Engineer: The target is a SnoaL-like domain-containing protein from Streptomyces.
Target sequence: MTARTTVNREDAIRKNLEVVAAHLDREARDIDAALALYTDDVVWEAPSRGVVLRGKQRIAENYRDLFGCLDIHSTTLLRQTATEEWVFNDKLLSVTITGDLIPGLDFPVGTKLSVRKLGAFQLRDGLICREISHESWRPAGGITDHDDVPQEP
Starting binder sequence: QRDALEALLALDSGDLVEFVIEYFQNAKKSDDPDSYAEAFDIFIIFLDAADEKGITPEEIAKVFEAFVEVFRDASDDVRRVIRFRLRQ

Predicted complex (target, then binder):
Amino acid sequence: MTARTTVNREDAIRKNLEVVAAHLDREARDIDAALALYTDDVVWEAPSRGVVLRGKQRIAENYRDLFGCLDIHSTTLLRQTATEEWVFNDKLLSVTITGDLIPGLDFPVGTKLSVRKLGAFQLRDGLICREISHESWRPAGGITDHDDVPQEP
Amino acid sequence: QRDALEALLALDSGDLVEFVIEYFQNAKKSDDPDSYAEAFDIFIIFLDAADEKGITPEEIAKVFEAFVEVFRDASDDVRRVIRFRLRQ
Repeated sequence: MTARTTVNREDAIRKNLEVVAAHLDREARDIDAALALYTDDVVWEAPSRGVVLRGKQRIAENYRDLFGCLDIHSTTLLRQTATEEWVFNDKLLSVTITGDLIPGLDFPVGTKLSVRKLGAFQLRDGLICREISHESWRPAGGITDHDDVPQEP
Repeated sequence: QRDALEALLALDSGDLVEFVIEYFQNAKKSDDPDSYAEAFDIFIIFLDAADEKGITPEEIAKVFEAFVEVFRDASDDVRRVIRFRLRQ
């Protein structure tokens, strides 16, 4: 395997980053366009919540419910890395609850939260076939690992 | 727990990756809510150290896969405790 194979890997990594960036950009405001970047057999999971969603329709329902219940004030990408198969990112979100967000996450409307979201995206042929999300939700201004996050974007 | 931070920061990059993966594998086996609660803190500490230690994207992906495996078989009650870690 030669320099041409190395360039092909770098192109695949760049494409994977672009696909995930496009998906995340579309999630809250154009769900159909975000779903177009999934394979038909996509699996979405949040292991810390015991959630597994299979197929675009189930994932679309989840996103509509989630983004219909919160106002996102800022998103800070703390780090992102990729391989030919995976994209990983680590984000800090500042949000306000505007509706009944998630069963078991019982915060009044108007509550401000800090959310640390760890995301891994597995890609196959330039489309996302698996998404794993780990979220930690806490009231803004509390003392947690979110408060110890480096100040770098 | 904060002692773990000092130990992690002292390791070189290869030792750090191996240590954190083994930590997550042991935490999964323990099925102990406190071990699950610590896994998130350890992963964040690992991520903060990874940039300075030149840890590769492949190594981060491996460590993240080990991290999420801690939670896959956790009970709903344990998952509820883990999701809402608040220290006041």
Nobody has measured binding here; the structures and the effects of the mutations alike are computed by a structure prediction model. The first candidate is P57→Q/I60→F, both on binder helix 4. How does it compare with the starting design?

Analyst: It is predicted to bind more weakly, so the starting design remains the current lead. There, P57 packs on target T81 and I60 on target F88. Q57 has no lasting contact, while F60 touches both T81 and F88. The pose shifts: F43 and F64 each lose target L118, E58 loses T83, and F64 picks up W86. The bulkier F60 may be disturbing its neighbours, but the pair cannot be separated.

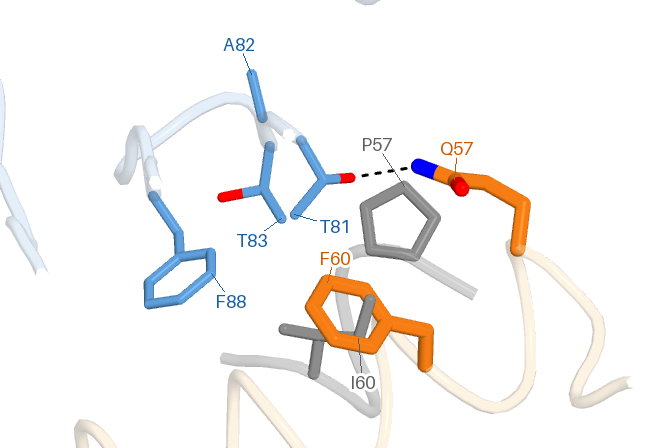
Binder mutations P57→Q and I60→F near target T81, A82, T83 and F88, with old side chains in gray, new ones in orange and target residues in blue. In every panel, a dashed line is a polar contact in that particular model; the discussion ignores those that don't recur across predictions.

Engineer: What about L47→F/P57→A, which pairs a helix 3 position with 57 again?

Analyst: The modelled interaction is essentially unchanged, and the current lead stays. L47 packs on target R79 and F88; F47 keeps both and adds T81, N89 and D90. A57 only grazes T81, A82, T83 and F88. Nearby, A61 gains F88 and F64 loses L118. The larger ring's extra reach may be offset by the smaller side chain at 57.

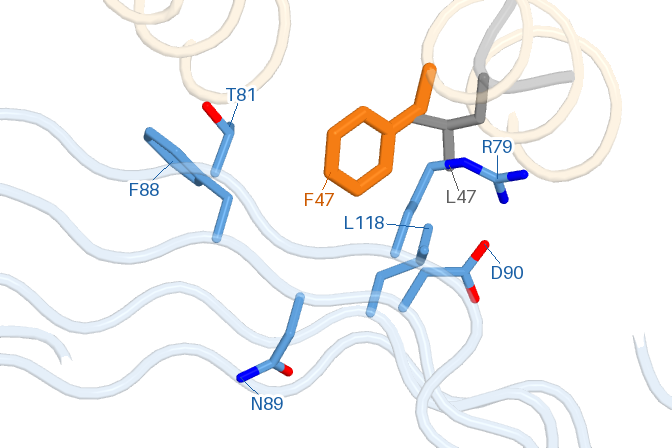
Binder mutation L47→F beside target R79, T81, F88, N89, D90 and L118.

Engineer: The same two positions change in L47→V/P57→E. What happens there?

Analyst: There is a predicted loss, and the lead is kept. The model no longer settles on a trustworthy placement, so no new contacts can be read. What is at stake is L47's packing on target R79 and F88 and P57's on T81. V47 is smaller than leucine and E57 adds a charge; either could contribute.

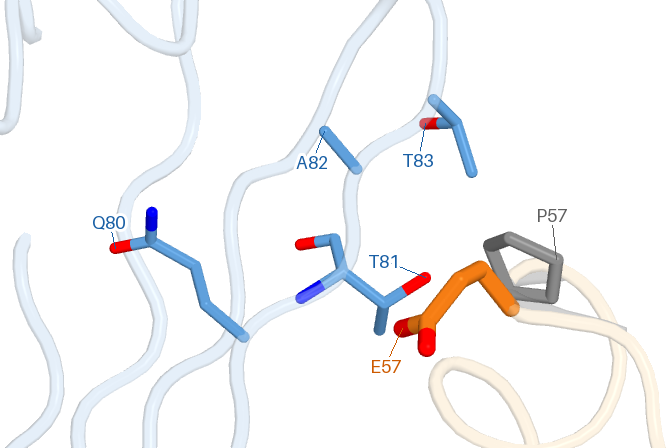
Binder mutation P57→E laid onto the earlier design's pose, with target Q80, T81, A82 and T83.

Engineer: Now D51→E on helix 3, together with I60→K on helix 4?

Analyst: This candidate shows a large predicted loss and is not carried forward. Its placement is uncertain. In the current lead, D51 has no steady target contact, whereas I60 packs on target F88. Since D51→E preserves the negative charge, the likelier problem is K60, which puts a charged group where a greasy one met an aromatic ring.

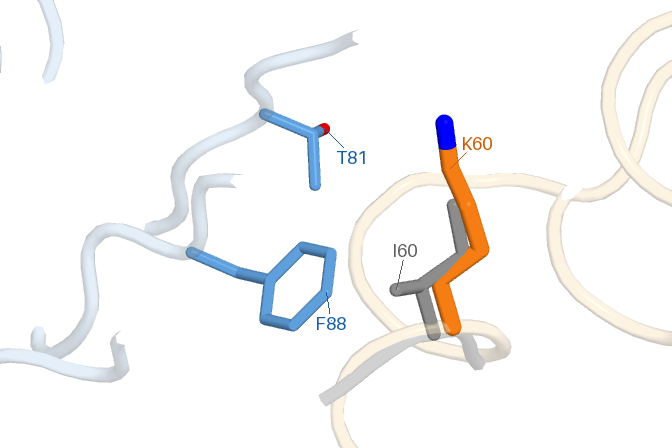
Binder mutation I60→K laid onto the earlier design's pose, with target T81 and F88.

Engineer: How does F40→I/L47→P fare, with both mutations on helix 3?

Analyst: It is predicted to bind far more weakly, leaving the lead as it was. F40 packs on target H134 and S136, and L47 on R79 and F88, but the mutant's own contacts cannot be read with confidence. Proline fits poorly inside a helix, so P47 is a plausible culprit, though I40 changes at the same time.

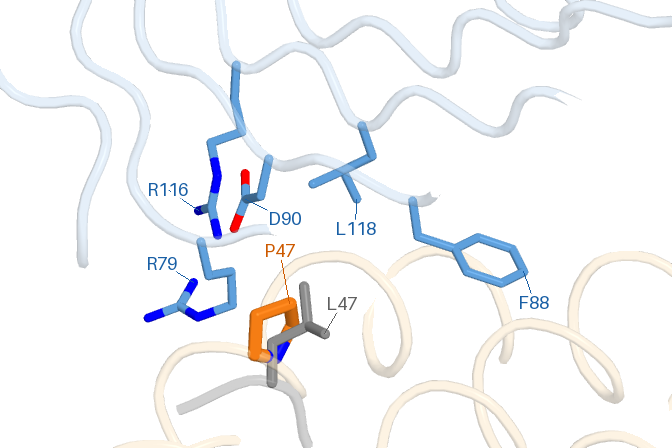
Binder mutation L47→P near target R79, F88, D90, R116 and L118.

Engineer: F40→I comes up again, this time with R83→S on helix 5. Does the result differ?

Analyst: Yes: the modelled strength stays about level with the current lead, which is retained. I40 still packs on target H134 but gives up S136. R83 has no steady contact in the lead, and S83 merely brushes target R49. The pose shifts, costing L47 its contact with R79 and F71 its contact with H134. I40 probably suffices because it remains greasy, which makes it a less likely cause of the previous candidate's loss.

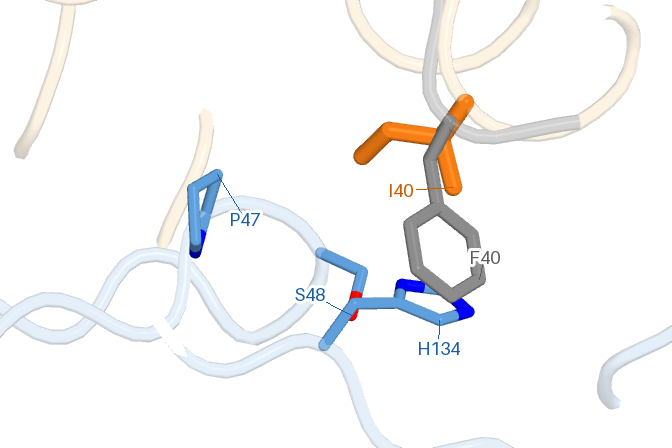
Binder mutation F40→I near target P47, S48 and H134, with the old binder laid onto the new pose.

Engineer: And F40→V/L47→G?

Analyst: The modelled interaction gets much weaker, and the lead does not change. Again no placement is reliable. Glycine has no side chain with which to replace L47's packing on target R79 and F88, which may explain much of the loss. V40 also shrinks the group facing H134 and S136, so the blame may be shared.

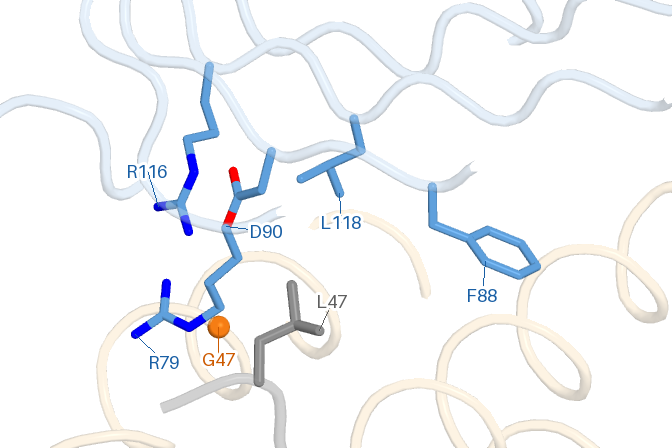
Binder mutation L47→G near target R79, F88, D90, R116 and L118.

Engineer: The next candidate is L47→F/V68→Y, linking helices 3 and 4. What does the model say?

Analyst: It predicts much tighter binding, and this candidate becomes the current lead, carrying F47 and Y68 forward. F47 again adds target T81, N89 and D90 to R79 and F88. V68 packs only on I132; Y68 keeps that contact, packs on E45 and P47, and hydrogen-bonds to E45 and R130. F40 also gains E135, D41 gains H146 and D48 packs on R79. In exchange, I60 loses F88, and R72 loses its salt bridge with E45 along with its unfavourable closeness to R130.

Tyrosine's ring and hydroxyl plausibly suit this mixed patch. L47→F brought no clear change when paired with P57→A, which hints that Y68 matters, but neither mutation is tested alone.

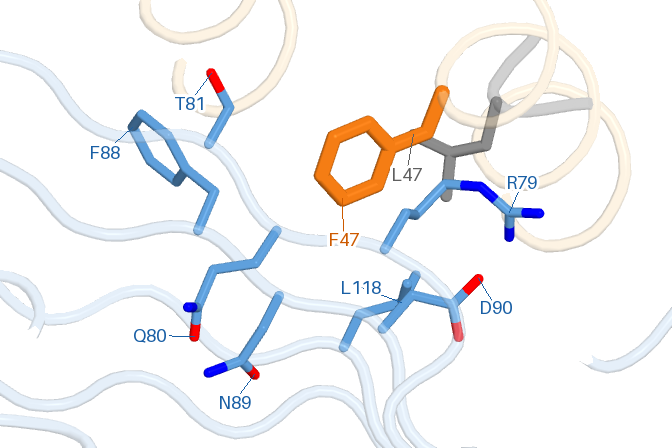
Binder mutation L47→F beside target R79, Q80, T81, F88, N89, D90 and L118.

Engineer: From that lead, what does F47→K/F67→M do?

Analyst: It brings a large predicted loss, so F47 and F67 stay. F47 packs on target R79, T81, F88, N89 and D90, while F67 on helix 4 packs on L118 and H134. The altered complex has no dependable pose. K47 swaps an aromatic ring for a positive charge near target R79, a likely source of repulsion, though M67 may contribute.

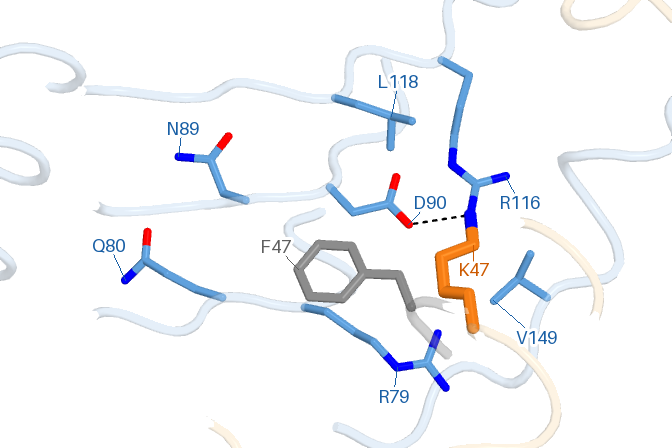
Binder mutation F47→K near target R79, Q80, N89, D90, R116, L118 and V149.

Engineer: Suppose helix 3 carries F40→M/F47→N instead?

Analyst: That is predicted to bind more weakly; the lead holds. F40 packs on target R116, L118, H134, E135 and S136, of which M40 keeps only L118 and H134. N47 just skims R79, D90 and L118. As the pose moves, D48 forms a salt bridge with R116, and A50 and D51 reach R79, but D41 loses its hydrogen bond and packing with H146. The small, polar N47 probably cannot replace the ring's packing.

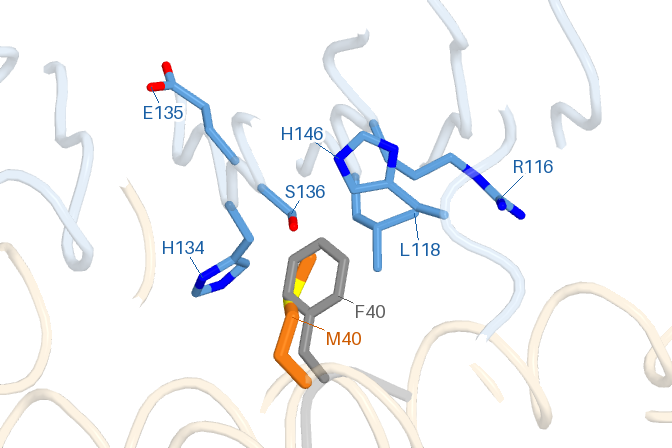
Binder mutation F40→M near target R116, L118, H134, E135, S136 and H146.

Engineer: Consider F71→M on helix 4 with R87→A on helix 5.

Analyst: The model gives a predicted gain. This becomes the current lead, with M71 and A87 joining F47 and Y68. The contacts do not readily explain it. F71 packs on target P47 and S48; M71 keeps only S48. R87 hydrogen-bonds to the backbone of G104, shares a backbone-to-backbone bond with W137, and packs on L105, F107 and W137; A87 keeps only L105.

Elsewhere, D48 gains V149, I60 gains F88 and binder R79 gains S48, while F40 loses R116, F67 loses L118 and L86 loses a backbone hydrogen bond to S136. Which mutation helps remains open.

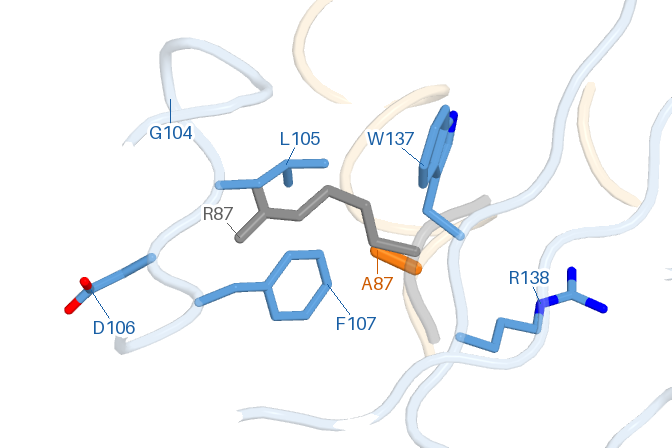
Binder mutation R87→A near target G104, L105, D106, F107, W137 and R138.

Engineer: Back on helix 4, how about P57→F/I60→H?

Analyst: The modelled interaction weakens, and the lead remains. P57 only skims target T81, A82, T83 and F88, whereas F57 packs on T83, W86 and F88. I60 packs on T81 and F88; H60 retains only T81. F43 gains H134 and F47 gains L118, but F40 loses L118 and S136, and I44 loses L118. The more polar H60 may suit F88 less well, and the new ring at 57 does not make up the difference.

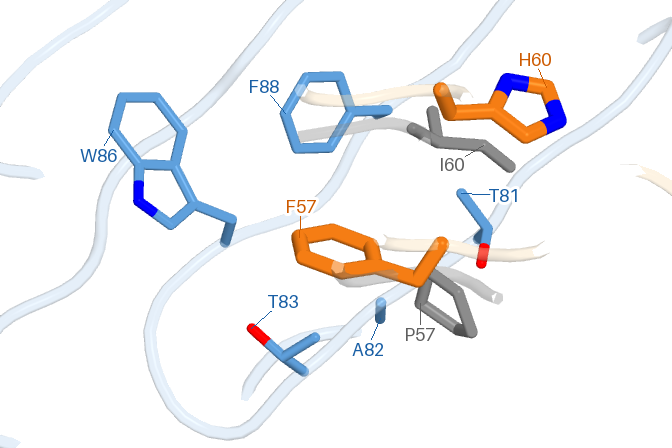
Binder mutations P57→F and I60→H near target T81, A82, T83, W86 and F88.

Engineer: Does R83→L/L86→M on helix 5 alter the prediction?

Analyst: Hardly at all, so neither mutation is adopted. R83 packs on target R49; L83 does too, adding E135, W137 and a backbone-to-backbone hydrogen bond with W137. L86 packs on S136 and has its own such bond with W137, while M86 only brushes P139. D48 loses V149. The gains at 83 may simply balance the losses at 86.

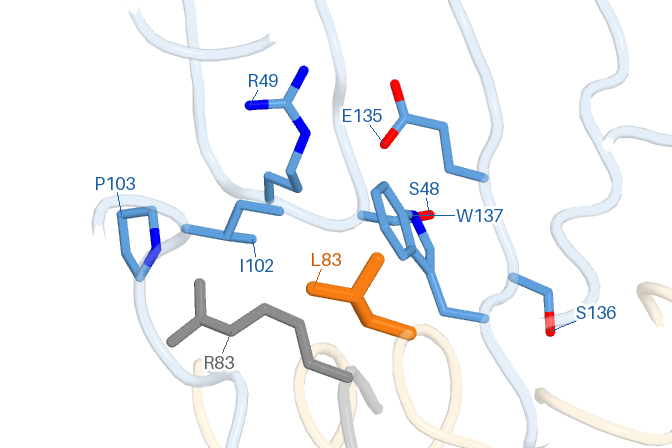
Binder mutation R83→L near target S48, R49, I102, P103, E135, S136 and W137.

Engineer: What if F64→K on helix 4 joins L86→S on helix 5?

Analyst: A large predicted loss follows, and the lead is unchanged. F64 packs on target F88, L118 and A120, and L86 on S136. No reliable pose replaces them. A charged K64 is probably a poor match for that largely nonpolar patch, although S86 could also hurt.

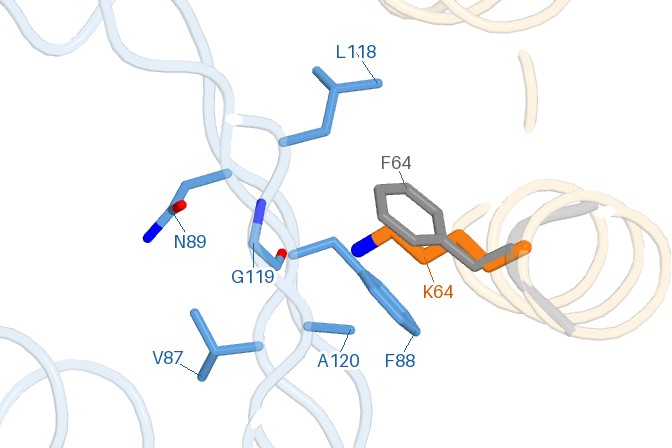
Binder mutation F64→K laid onto the earlier design's pose, with target V87, F88, N89, L118, G119 and A120.

Engineer: And E58→S/F84→L, on helices 4 and 5?

Analyst: Predicted strength is about the same, and the lead is kept. E58 forms a salt bridge with target R9 and packs on T83; S58 only grazes T83. F84 packs on L105, while L84 lightly touches G104 and L105. A87 gains F107. The original contacts at 58 and 84 may therefore add little, unless two effects cancel.

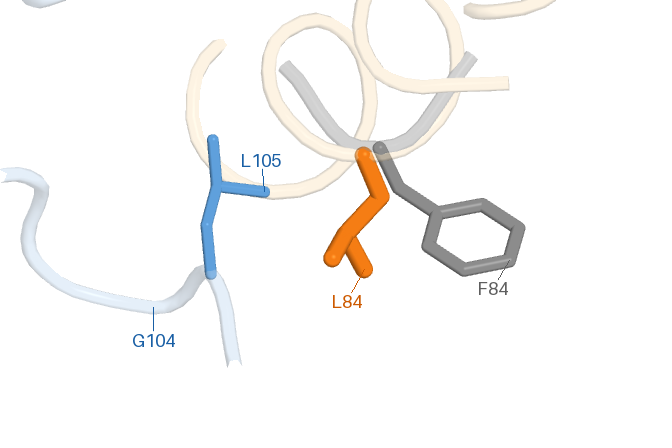
Binder mutation F84→L near target G104 and L105.

Engineer: How does F47→Y/R72→L compare?

Analyst: It is predicted to bind more weakly and is set aside. Y47 still packs on target R79, T81 and D90 and gains hydrogen bonds to T81 and to the backbone of T81 and F88, but it stops packing on F88 and N89. R72 grazes P47; L72 grazes E45. F40 gains R116 and P57 gains T81, while D48 loses V149, E58 loses T83 and I60 loses F88. The added polarity at 47 may not repay the lost packing.

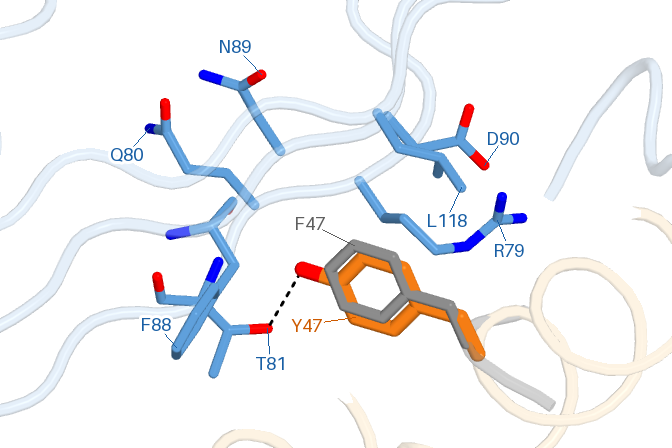
Binder mutation F47→Y near target R79, Q80, T81, F88, N89, D90 and L118.

Engineer: Which design stands as the overall best?

Analyst: It is the lead carrying L47→F/V68→Y/F71→M/R87→A, predicted to bind far more tightly than the starting design.
Final binder sequence: QRDALEALLALDSGDLVEFVIEYFQNAKKSDDPDSYAEAFDIFIIFFDAADEKGITPEEIAKVFEAFYEVMRDASDDVRRVIRFRLAQ

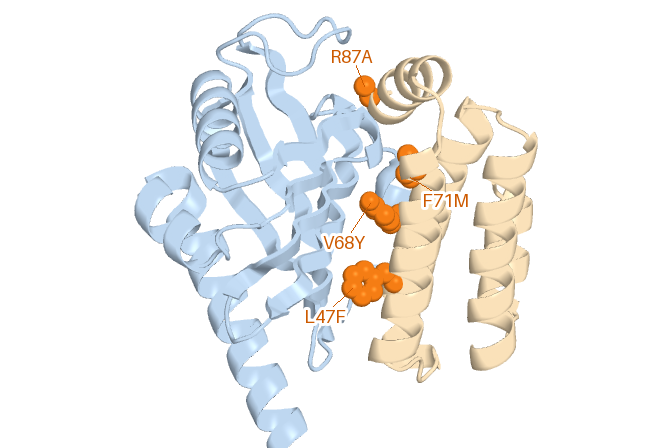
The whole final complex, with the target in pale blue, the binder in pale orange and the side chains that differ from the start as orange spheres.

Engineer: So what does this target want from a binder?

Analyst: The predictions favor a greasy, aromatic-rich face on helices 3 and 4. Position 47 wants a large nonpolar ring against target R79, T81, F88, N89 and D90. Every candidate with valine, proline, glycine, lysine, asparagine or tyrosine there scores worse, always alongside a second mutation. Position 60 favors isoleucine near T81 and F88; phenylalanine, histidine and especially lysine accompany losses. F64 and F67 are best left nonpolar and aromatic, though each is tested only once, in a pair.

Position 68 appears to want tyrosine, which can pack on I132 and hydrogen-bond to E45 and R130. Position 40 needs a greasy group facing H134, and isoleucine may serve as well as phenylalanine. At 57, none of the replacements brings a gain, so proline is a reasonable default.

Other positions look more forgiving: 58, 83 and 84 tolerate the paired changes tried, and L86 tolerates methionine, while serine there remains doubtful. M71 and A87 arrive together with a gain that the contacts leave unexplained, so they are worth keeping but not worth turning into a rule. Above all, avoid placing charge against F88 and L118, or trading the ring at 47 for something small or polar.